# Fitting an antibody to a Cro/C1-type helix-turn-helix protein

We start with an antibody Fv sitting across the helices of a Cro/C1-type helix-turn-helix DNA-binding protein from Flavobacteriales. Every structure and binding effect we discuss is predicted by computer, and none is measured at the bench.

Target: MDKLSKSICSYIAQNWIEESKSQRSFALDHAIDEKTVRRIKSDPDYIISLVTLKKICDARNIRLSEFLELLGY

Starting design: VH: EVQLQQSGPELVQPGASVKISCKTSGYLSSSIHAHWVKQSHGKSLEWIGGILSSNGRTSYKQSFKDKATLTVDKSSSTAYMELNSLTSEDSAVYYCATGMLEYWGQGTLVTVSA VL: DILLTQSPAILSVSPGERVSFSCRASQSVGKMFHWFQQRINGSPRLLIEYADILASGIPSRFSGSGSGTDFTLTINSVESEDIADYYCQQFTKNIITFGSGTKLEIK

Here is the predicted structure of the unmutated complex.
Amino acid sequence: MDKLSKSICSYIAQNWIEESKSQRSFALDHAIDEKTVRRIKSDPDYIISLVTLKKICDARNIRLSEFLELLGY
Amino acid sequence: EVQLQQSGPELVQPGASVKISCKTSGYLSSSIHAHWVKQSHGKSLEWIGGILSSNGRTSYKQSFKDKATLTVDKSSSTAYMELNSLTSEDSAVYYCATGMLEYWGQGTLVTVSA
Amino acid sequence: DILLTQSPAILSVSPGERVSFSCRASQSVGKMFHWFQQRINGSPRLLIEYADILASGIPSRFSGSGSGTDFTLTINSVESEDIADYYCQQFTKNIITFGSGTKLEIK
């Protein structure tokens, strides 16, 4: 259970958030609030919602199913 | 149970090409993210690249971009790696792996002989 | 490219001893970091995912810790079947790299 959210958040943090100029700019570019960006990066107990993940994937121009396939799901 | 079955060993001449297959079975989904890894005798593991089966999108380690070509046949659940312009430096065991490297094939020995 | 430095190259221990493997990344990899075992003539086997999650089917004597740049694999009581090479691995910026490995030997 925790593995799925940890794999998703670890990937987003390390591969996408780290590329951005700031957590605020990432939040704006992906239509989510900055608090959510901080939780993805730093909160080991955070469980990302499907809606939030869909917004991030849409902004990255990647299908949700493709993103999950990339992670081995 | 997930299984990856690779094609058998290859003995090839310098300058030739070889194409190695990796057939997956036991997945609930037909979509896979396949990776290829080189291991020269007595040396560490070296990632070559990966391919998404759903759309054929690839990523490569820079040193392998001109050496390896990754493809996938989704209908047969088989990933392929072609190595071109073989030299003795390409002699190694080549592995396929899927997921985030959770499942591995048995390896394919490629020997490039004079 | 991110370099993974494993130390030491060889660990020699007696059965039942606690042993730790070290891996350092040249830049932060967060928790996108994994450990593998490779027995002689075998394929690599996933041991630890995301720095500290025990992979399916792996004995509980194995554990992992760390985040960012410094990572540790621990076997709390070494068994003879643990004789193998151990590799760390990271996945950032869509690139996978492996460490050079640490060989575990039994005295």
């Amino acid at each position: 259970m925790d593995k799925l959210s940890k794999s998703i958040c670890s990937y987003i943090a390390q591969n996408w958030i780290e590329e951005s100029k700031s957590q605020r700019s990432f939040a704006l570019d992906h239509a989510i609030d900055e608090k959510t960006v901080r939780r993805i990066k730093s909160d080991p107990d955070y469980i990302i919602s499907l809606v939030t993940l869909k917004k991030i994937c849409d902004a990255r121009n990647i299908r949700l199913s493709e993103f999950l396939e990339l992670l081995g799901y | 149970e997930v299984q990856l079955q690779q094609s058998g060993p290859e003995l090839v001449q310098p300058g030739a090409s070889v194409k190695i297959s990796c057939k997956t079975s036991g997945y609930l989904s037909s979509s896979i993210h396949a990776h290829w890894v080189k291991q020269s005798h007595g040396k560490s593991l070296e990632w070559i690249g990966g391919i998404l089966s759903s759309n054929g999108r690839t990523s490569y380690k820079q040193s392998f971009k001109d050496k390896a070509t990754l493809t996938v046949d989704k209908s047969s659940s088989t990933a392929y790696m072609e190595l071109n312009s073989l030299t003795s430096e390409d002699s190694a065991v080549y592995y396929c792996a899927t997921g985030m490297l959770e499942y591995w094939g048995q390896g394919t020995l490629v020997t490039v002989s004079a | 490219d991110i370099l993974l430095t494993q130390s030491p190259a060889i660990l020699s221990v007696s059965p039942g001893e606690r042993v730790s493997f070290s891996c350092r990344a040249s830049q932060s990899v967060g928790k996108m970091f994994h450990w593998f075992q490779q027995r002689i003539n075998g394929s690599p086997r996933l041991l630890i995912e995301y720095a500290d999650i025990l992979a399916s089917g792996i004995p509980s004597r194995f554990s992992g810790s760390g985040s960012g740049t410094d990572f540790t694999l621990t076997i709390n009581s070494v068994e003879s079947e643990d004789i193998a090479d151990y590799y760390c691995q990271q996945f950032t910026k869509n690139i996978i790299t492996f460490g050079s490995g640490t060989k575990l030997e039994i005295k």

Numbering runs sequentially along each chain. Antibody residues carry HC or LC, for heavy or light chain, and unlabelled residues belong to the target.

The LC follows the target's N-terminal stretch, from K3 and K6 through S10 and Y11 to Q14 and N15. The HC covers E66, E69, L70 and L71 near the C-terminus. We compare each mutant with the reference, the best design so far.

## LC K31→Y

In CDR-L1, LC K31 holds its positive charge close to that of K6. Substituting tyrosine is expected to enhance affinity greatly, and this mutant becomes the reference. The ring lies against K6, while HC S31 and HC I32 lose contacts with E69. The gain probably comes from replacing repulsion with a surface that suits lysine's long hydrocarbon stem.

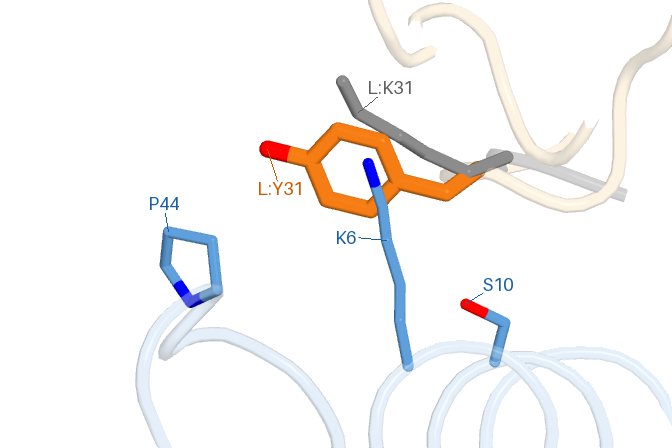
LC K31→Y near K6, S10 and P44, with the old side chain gray, the new one orange and target residues blue. Throughout, dashed lines are the polar contacts of just the one model drawn; the text counts only contacts that most of the models share.

## LC Y31→N

Now the ring resting on K6 gives way to a small amide. Predicted affinity decreases, so we keep tyrosine. LC N31 hydrogen-bonds to S10 but leaves K6, and LC Y50 loses its backbone bond to that lysine. Asparagine is also uncharged, so removing repulsion seems to be only part of tyrosine's advantage.

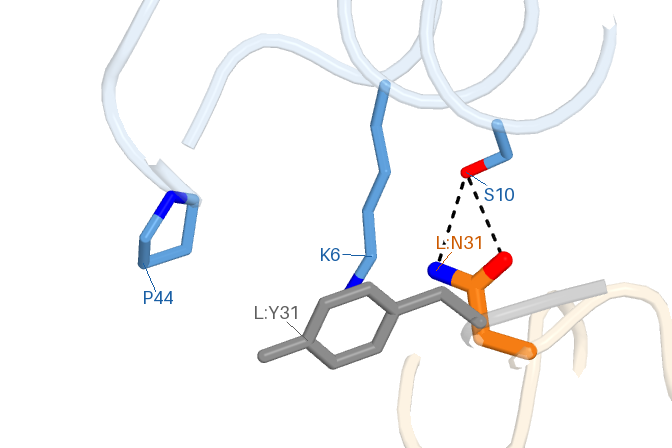
LC Y31→N beside K6, S10 and P44.

## HC H33→D and LC M32→V

HC H33 hydrogen-bonds to the backbone of E69, and LC M32 nestles against S10, Y11 and Q14. With both replaced, predicted affinity falls steeply, and the reference stands. The mutant has no reliable placement, so we cannot read its contacts. Aspartate near an acidic patch could be responsible, as could valine's shorter reach.

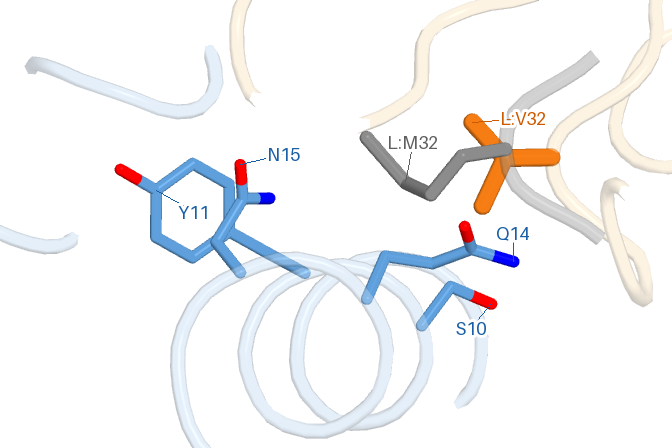
LC M32→V with S10, Y11, Q14 and N15.

## LC M32→S and LC Y50→S

LC M32 spans S10, Y11 and Q14, while LC Y50 covers K6, S7 and S10. Shrinking both is expected to reduce affinity sharply, and we discard the pair. LC S32 reaches only Q14 and LC S50 only K6, and the salt bridge from HC R57 to E66 disappears. The serines probably leave too much helix uncovered.

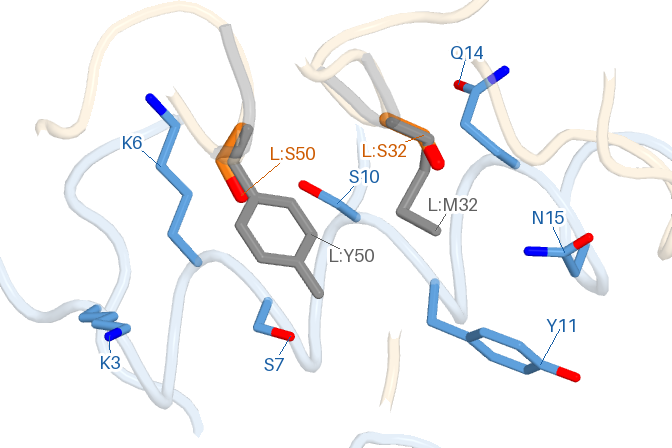
LC M32→S and LC Y50→S along K6, S7, S10, Y11 and Q14.

## LC G30→Y and LC Y50→F

LC G30 only grazes Q14, and LC Y50 lies over K6, S7 and S10. This mutant shows a large decrease in predicted affinity and is set aside. LC Y30 reaches A13, Q14, E18 and K41, hydrogen-bonding to Q14 and E18. However, LC F50 loses S10 and the backbone bond to K6, and LC S28 releases Q14. New contacts may not repay disrupted ones, though we cannot separate the substitutions.

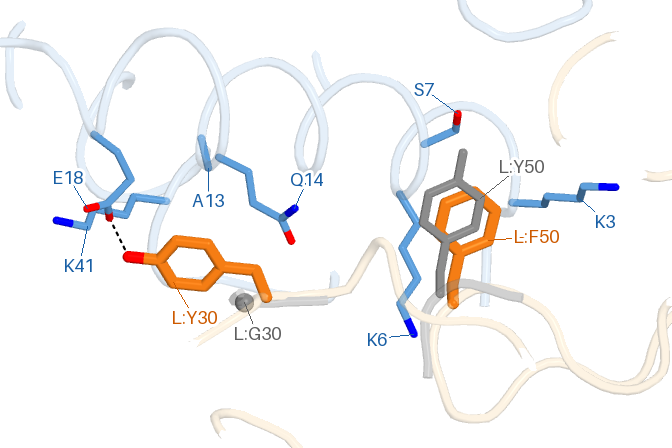
LC G30→Y and LC Y50→F among K6, S7, A13, Q14, E18 and K41.

## LC Y31→F

Here we remove just the hydroxyl from the ring touching K6. Predicted affinity is essentially unchanged, and tyrosine stays. Phenylalanine leans on K6 too, suggesting that the ring is what matters.

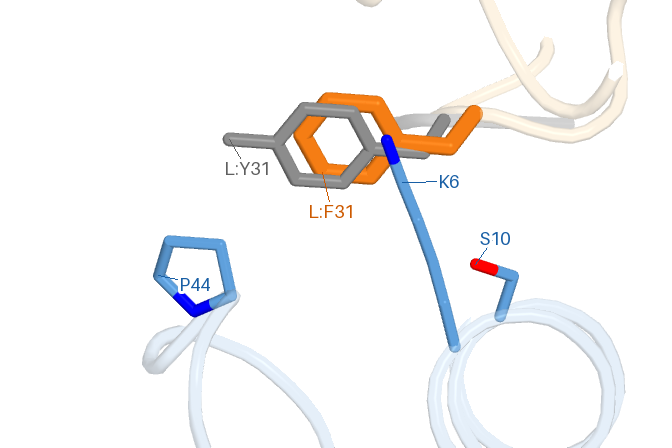
LC Y31→F next to K6, S10 and P44.

## HC L52→Y, HC S54→D and HC N55→L

In CDR-H2, HC L52 contacts E66, E69 and L70, HC S54 hydrogen-bonds to E69, and HC N55 to E66. Together, these substitutions are expected to reduce affinity severely, so none is kept. No dependable binding geometry emerges. Plausibly, aspartate repels the glutamates, leucine forfeits a hydrogen bond, or tyrosine crowds the loop.

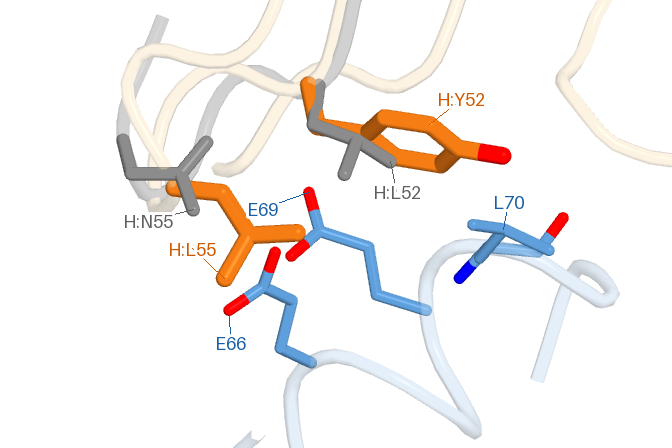
HC L52→Y and HC N55→L, laid onto the earlier design's pose, near E66, E69 and L70.

## LC F91→Y and LC N94→G

Over in CDR-L3, LC F91 hardly reaches N15, and LC N94 hydrogen-bonds to Y11. Predicted affinity increases, making this mutant the reference. LC Y91 settles against Y11 and N15, and the backbones of both new residues bond to N15. The HC contacts around E66 and E69 also rearrange. The loop may fit more closely, but neither substitution can claim the gain alone.

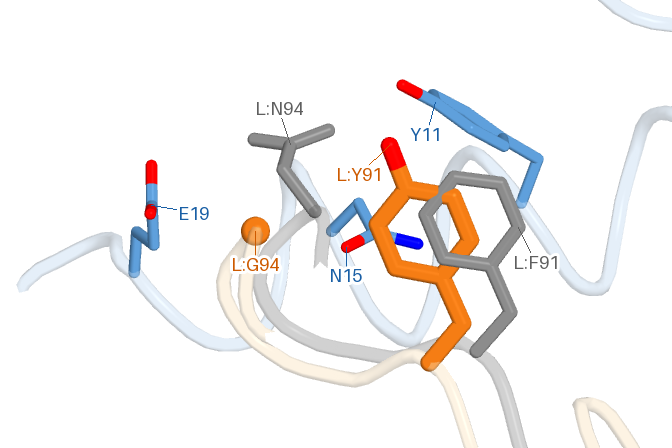
LC F91→Y and LC N94→G facing Y11, N15 and E19.

## HC H33→Y and HC N55→S

In this reference, HC H33 touches E69 and L70, while HC N55 has no lasting contact. The pair leaves predicted affinity about level and is not adopted. HC Y33 keeps only L70, HC S55 bonds to E66, and neighbouring residues trade contacts with E69. Gains and losses appear to cancel.

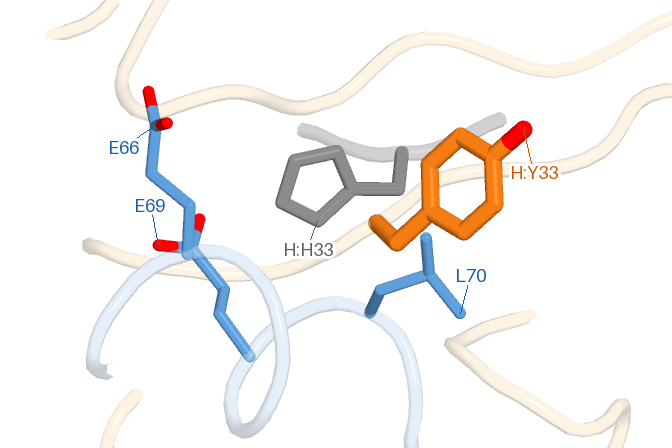
HC H33→Y beside E66, E69 and L70.

## HC S54→V, LC Y50→M and LC D52→T

HC S54 rests against E66, LC Y50 covers K6, S7 and S10, and LC D52 forms a salt bridge with K6. Predicted affinity drops markedly, so we keep the reference. HC V54 adds contact with I62, but LC M50 loses S10 and the backbone bond to K6, and LC T52 merely brushes K6. A weaker hold on that lysine is a plausible cause.

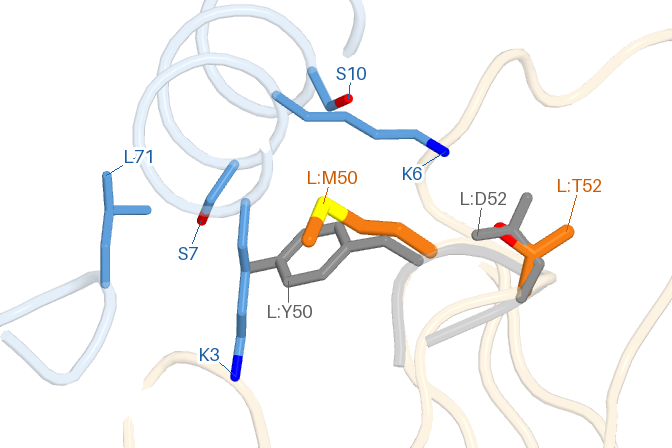
LC Y50→M and LC D52→T around K3, K6, S7 and S10.

## HC H33→Y, HC L52→M and LC E49→D

HC H33 touches E69 and L70, HC L52 touches L70, and the framework residue LC E49 pairs with K3. This combination is expected to enhance affinity and becomes the reference. HC Y33 sits on L70, HC M52 spreads across E66, E69 and L70, and LC D49 preserves the salt bridge. Hydrogen bonding to E69 shifts from CDR-H1 to HC S53 and HC S54. Flexible methionine may help seat CDR-H2, although its contribution is not isolated.

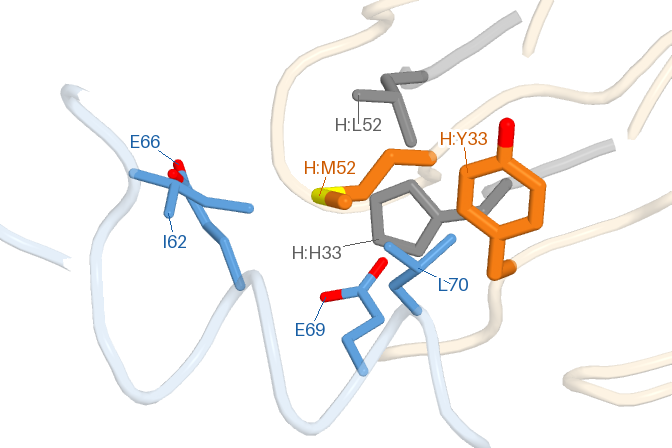
HC H33→Y and HC L52→M with I62, E66, E69 and L70.

## HC L28→T and HC N55→S

HC L28 skims Y73, and HC N55 now hydrogen-bonds to E66. We see little change in predicted affinity, and the reference holds. HC T28 makes no persistent contact and HC S55 scarcely meets E66. HC R57 gains a salt bridge to E66, perhaps compensating.

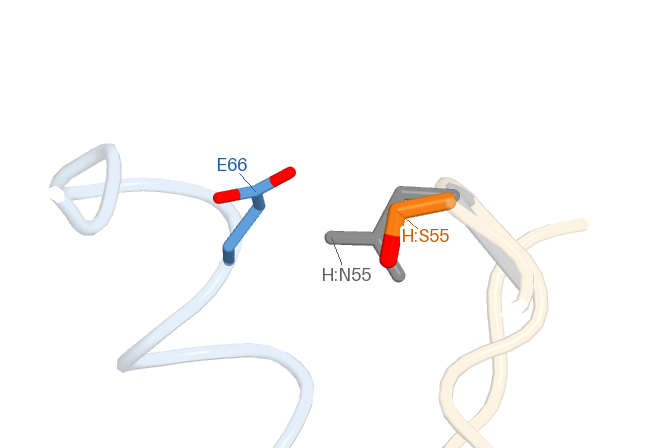
HC N55→S near E66.

## LC T92→E and LC K93→I

LC T92 touches and hydrogen-bonds to Q14. LC K93 bonds through its backbone to Q14 and N15 and lies against E18 and E19. Replacing both is expected to reduce affinity substantially, so we retain them. The mutant's position on the target is uncertain. Adding a negative charge and removing a positive one near two glutamates is a likely problem.

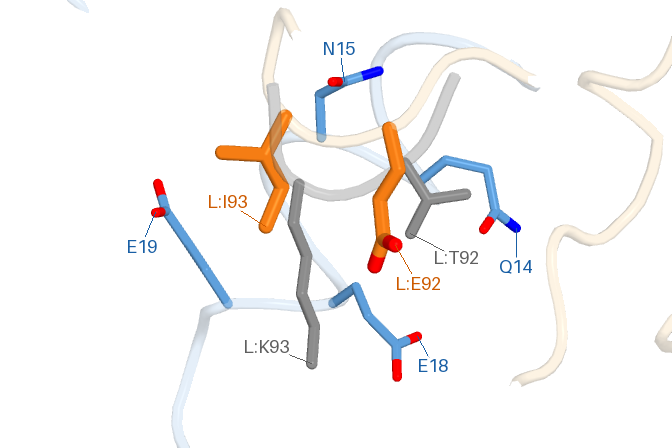
LC T92→E and LC K93→I by Q14, N15, E18 and E19.

## HC L28→T

This time we replace only HC L28, with its glancing contact to Y73. Predicted affinity hardly moves, and leucine stays. Threonine finds no stable partner and HC M52 slips off L70, but apparently neither matters much here.

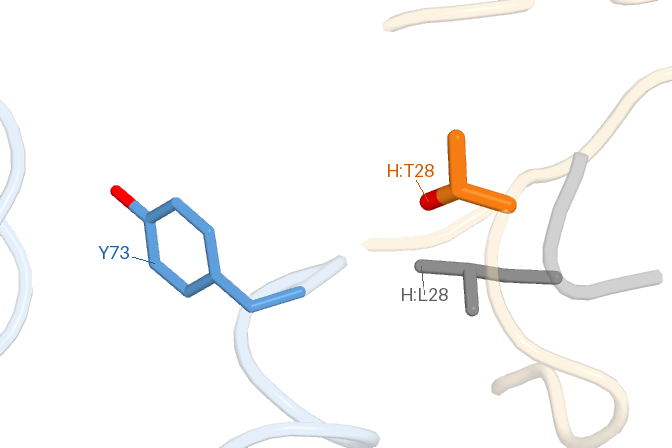
HC L28→T near Y73.

## LC Y91→S

LC Y91 lies against Y11 and N15, with a backbone bond to N15. Serine is expected to reduce affinity, so tyrosine remains. LC S91 loses steady contact, and LC T92 and LC K93 lose hydrogen bonds to Q14, despite a new salt bridge between HC E102 and K3. The ring probably braces the loop as well as touching the target.

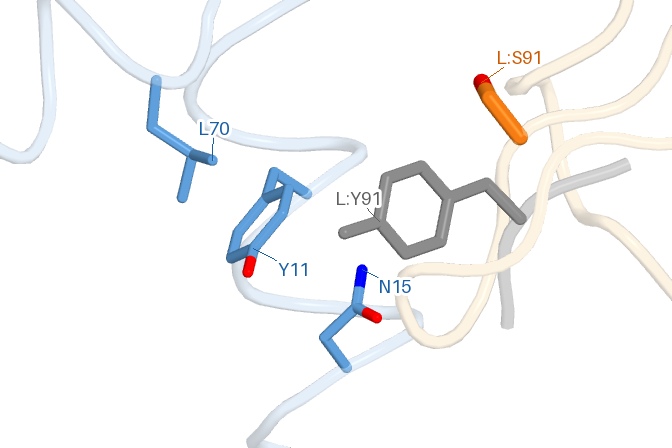
LC Y91→S with Y11, N15 and L70.

## HC A34→P and HC N55→S

HC A34 has no regular contact with the target, while HC N55 bonds to E66. Predicted affinity stays much the same, and neither substitution is carried forward. Proline also stays clear of the target, and serine only grazes E66, suggesting that this hydrogen bond is dispensable.

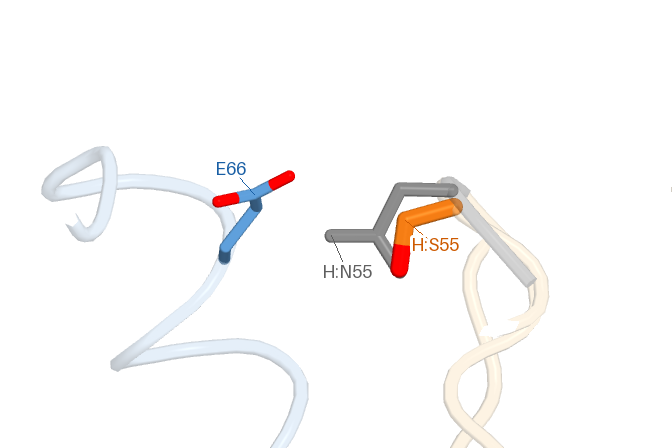
HC N55→S beside E66.

## What the predictions favor

The best design carries HC H33→Y and HC L52→M, plus LC K31→Y, LC E49→D, LC F91→Y and LC N94→G. Its predicted affinity is far above that of the start, and its interface is modelled with confidence.

Best design: VH: EVQLQQSGPELVQPGASVKISCKTSGYLSSSIYAHWVKQSHGKSLEWIGGIMSSNGRTSYKQSFKDKATLTVDKSSSTAYMELNSLTSEDSAVYYCATGMLEYWGQGTLVTVSA VL: DILLTQSPAILSVSPGERVSFSCRASQSVGYMFHWFQQRINGSPRLLIDYADILASGIPSRFSGSGSGTDFTLTINSVESEDIADYYCQQYTKGIITFGSGTKLEIK

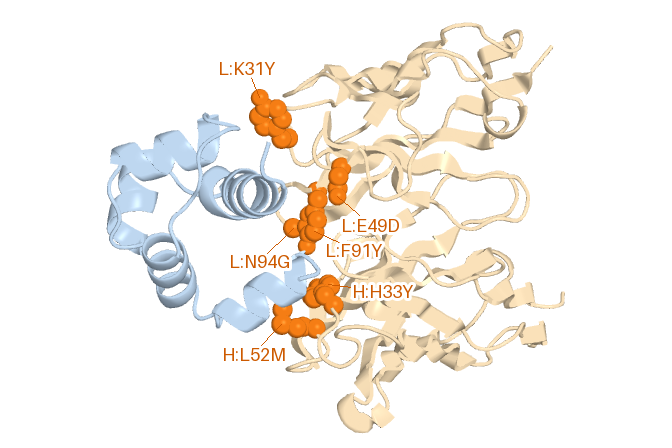
The whole final complex, with the target pale blue, the binder pale orange and side chains that differ from the start as orange spheres.

Around K3 and K6, the predictions favor an aromatic ring at LC 31, with acidic partners at LC 49 and LC 52. Along the same helix, they support keeping LC M32 and LC Y50, although these were only replaced alongside other substitutions. At Y11, Q14 and N15, they favor a ring at LC 91 and a loop offering backbone hydrogen bonds, with LC T92, LC K93 and LC G94.

On the HC side, the favored arrangement puts HC Y33, HC M52 and HC M100 against L70, with serines at HC 53 and HC 54 bonding to E69. HC 28 and HC 55 appear more forgiving.

The predictions argue against a positive charge beside K6 and against trading the LC's contacting rings for small polar side chains. More tentatively, they discourage new acidic residues facing E18 and E19, or E66 and E69.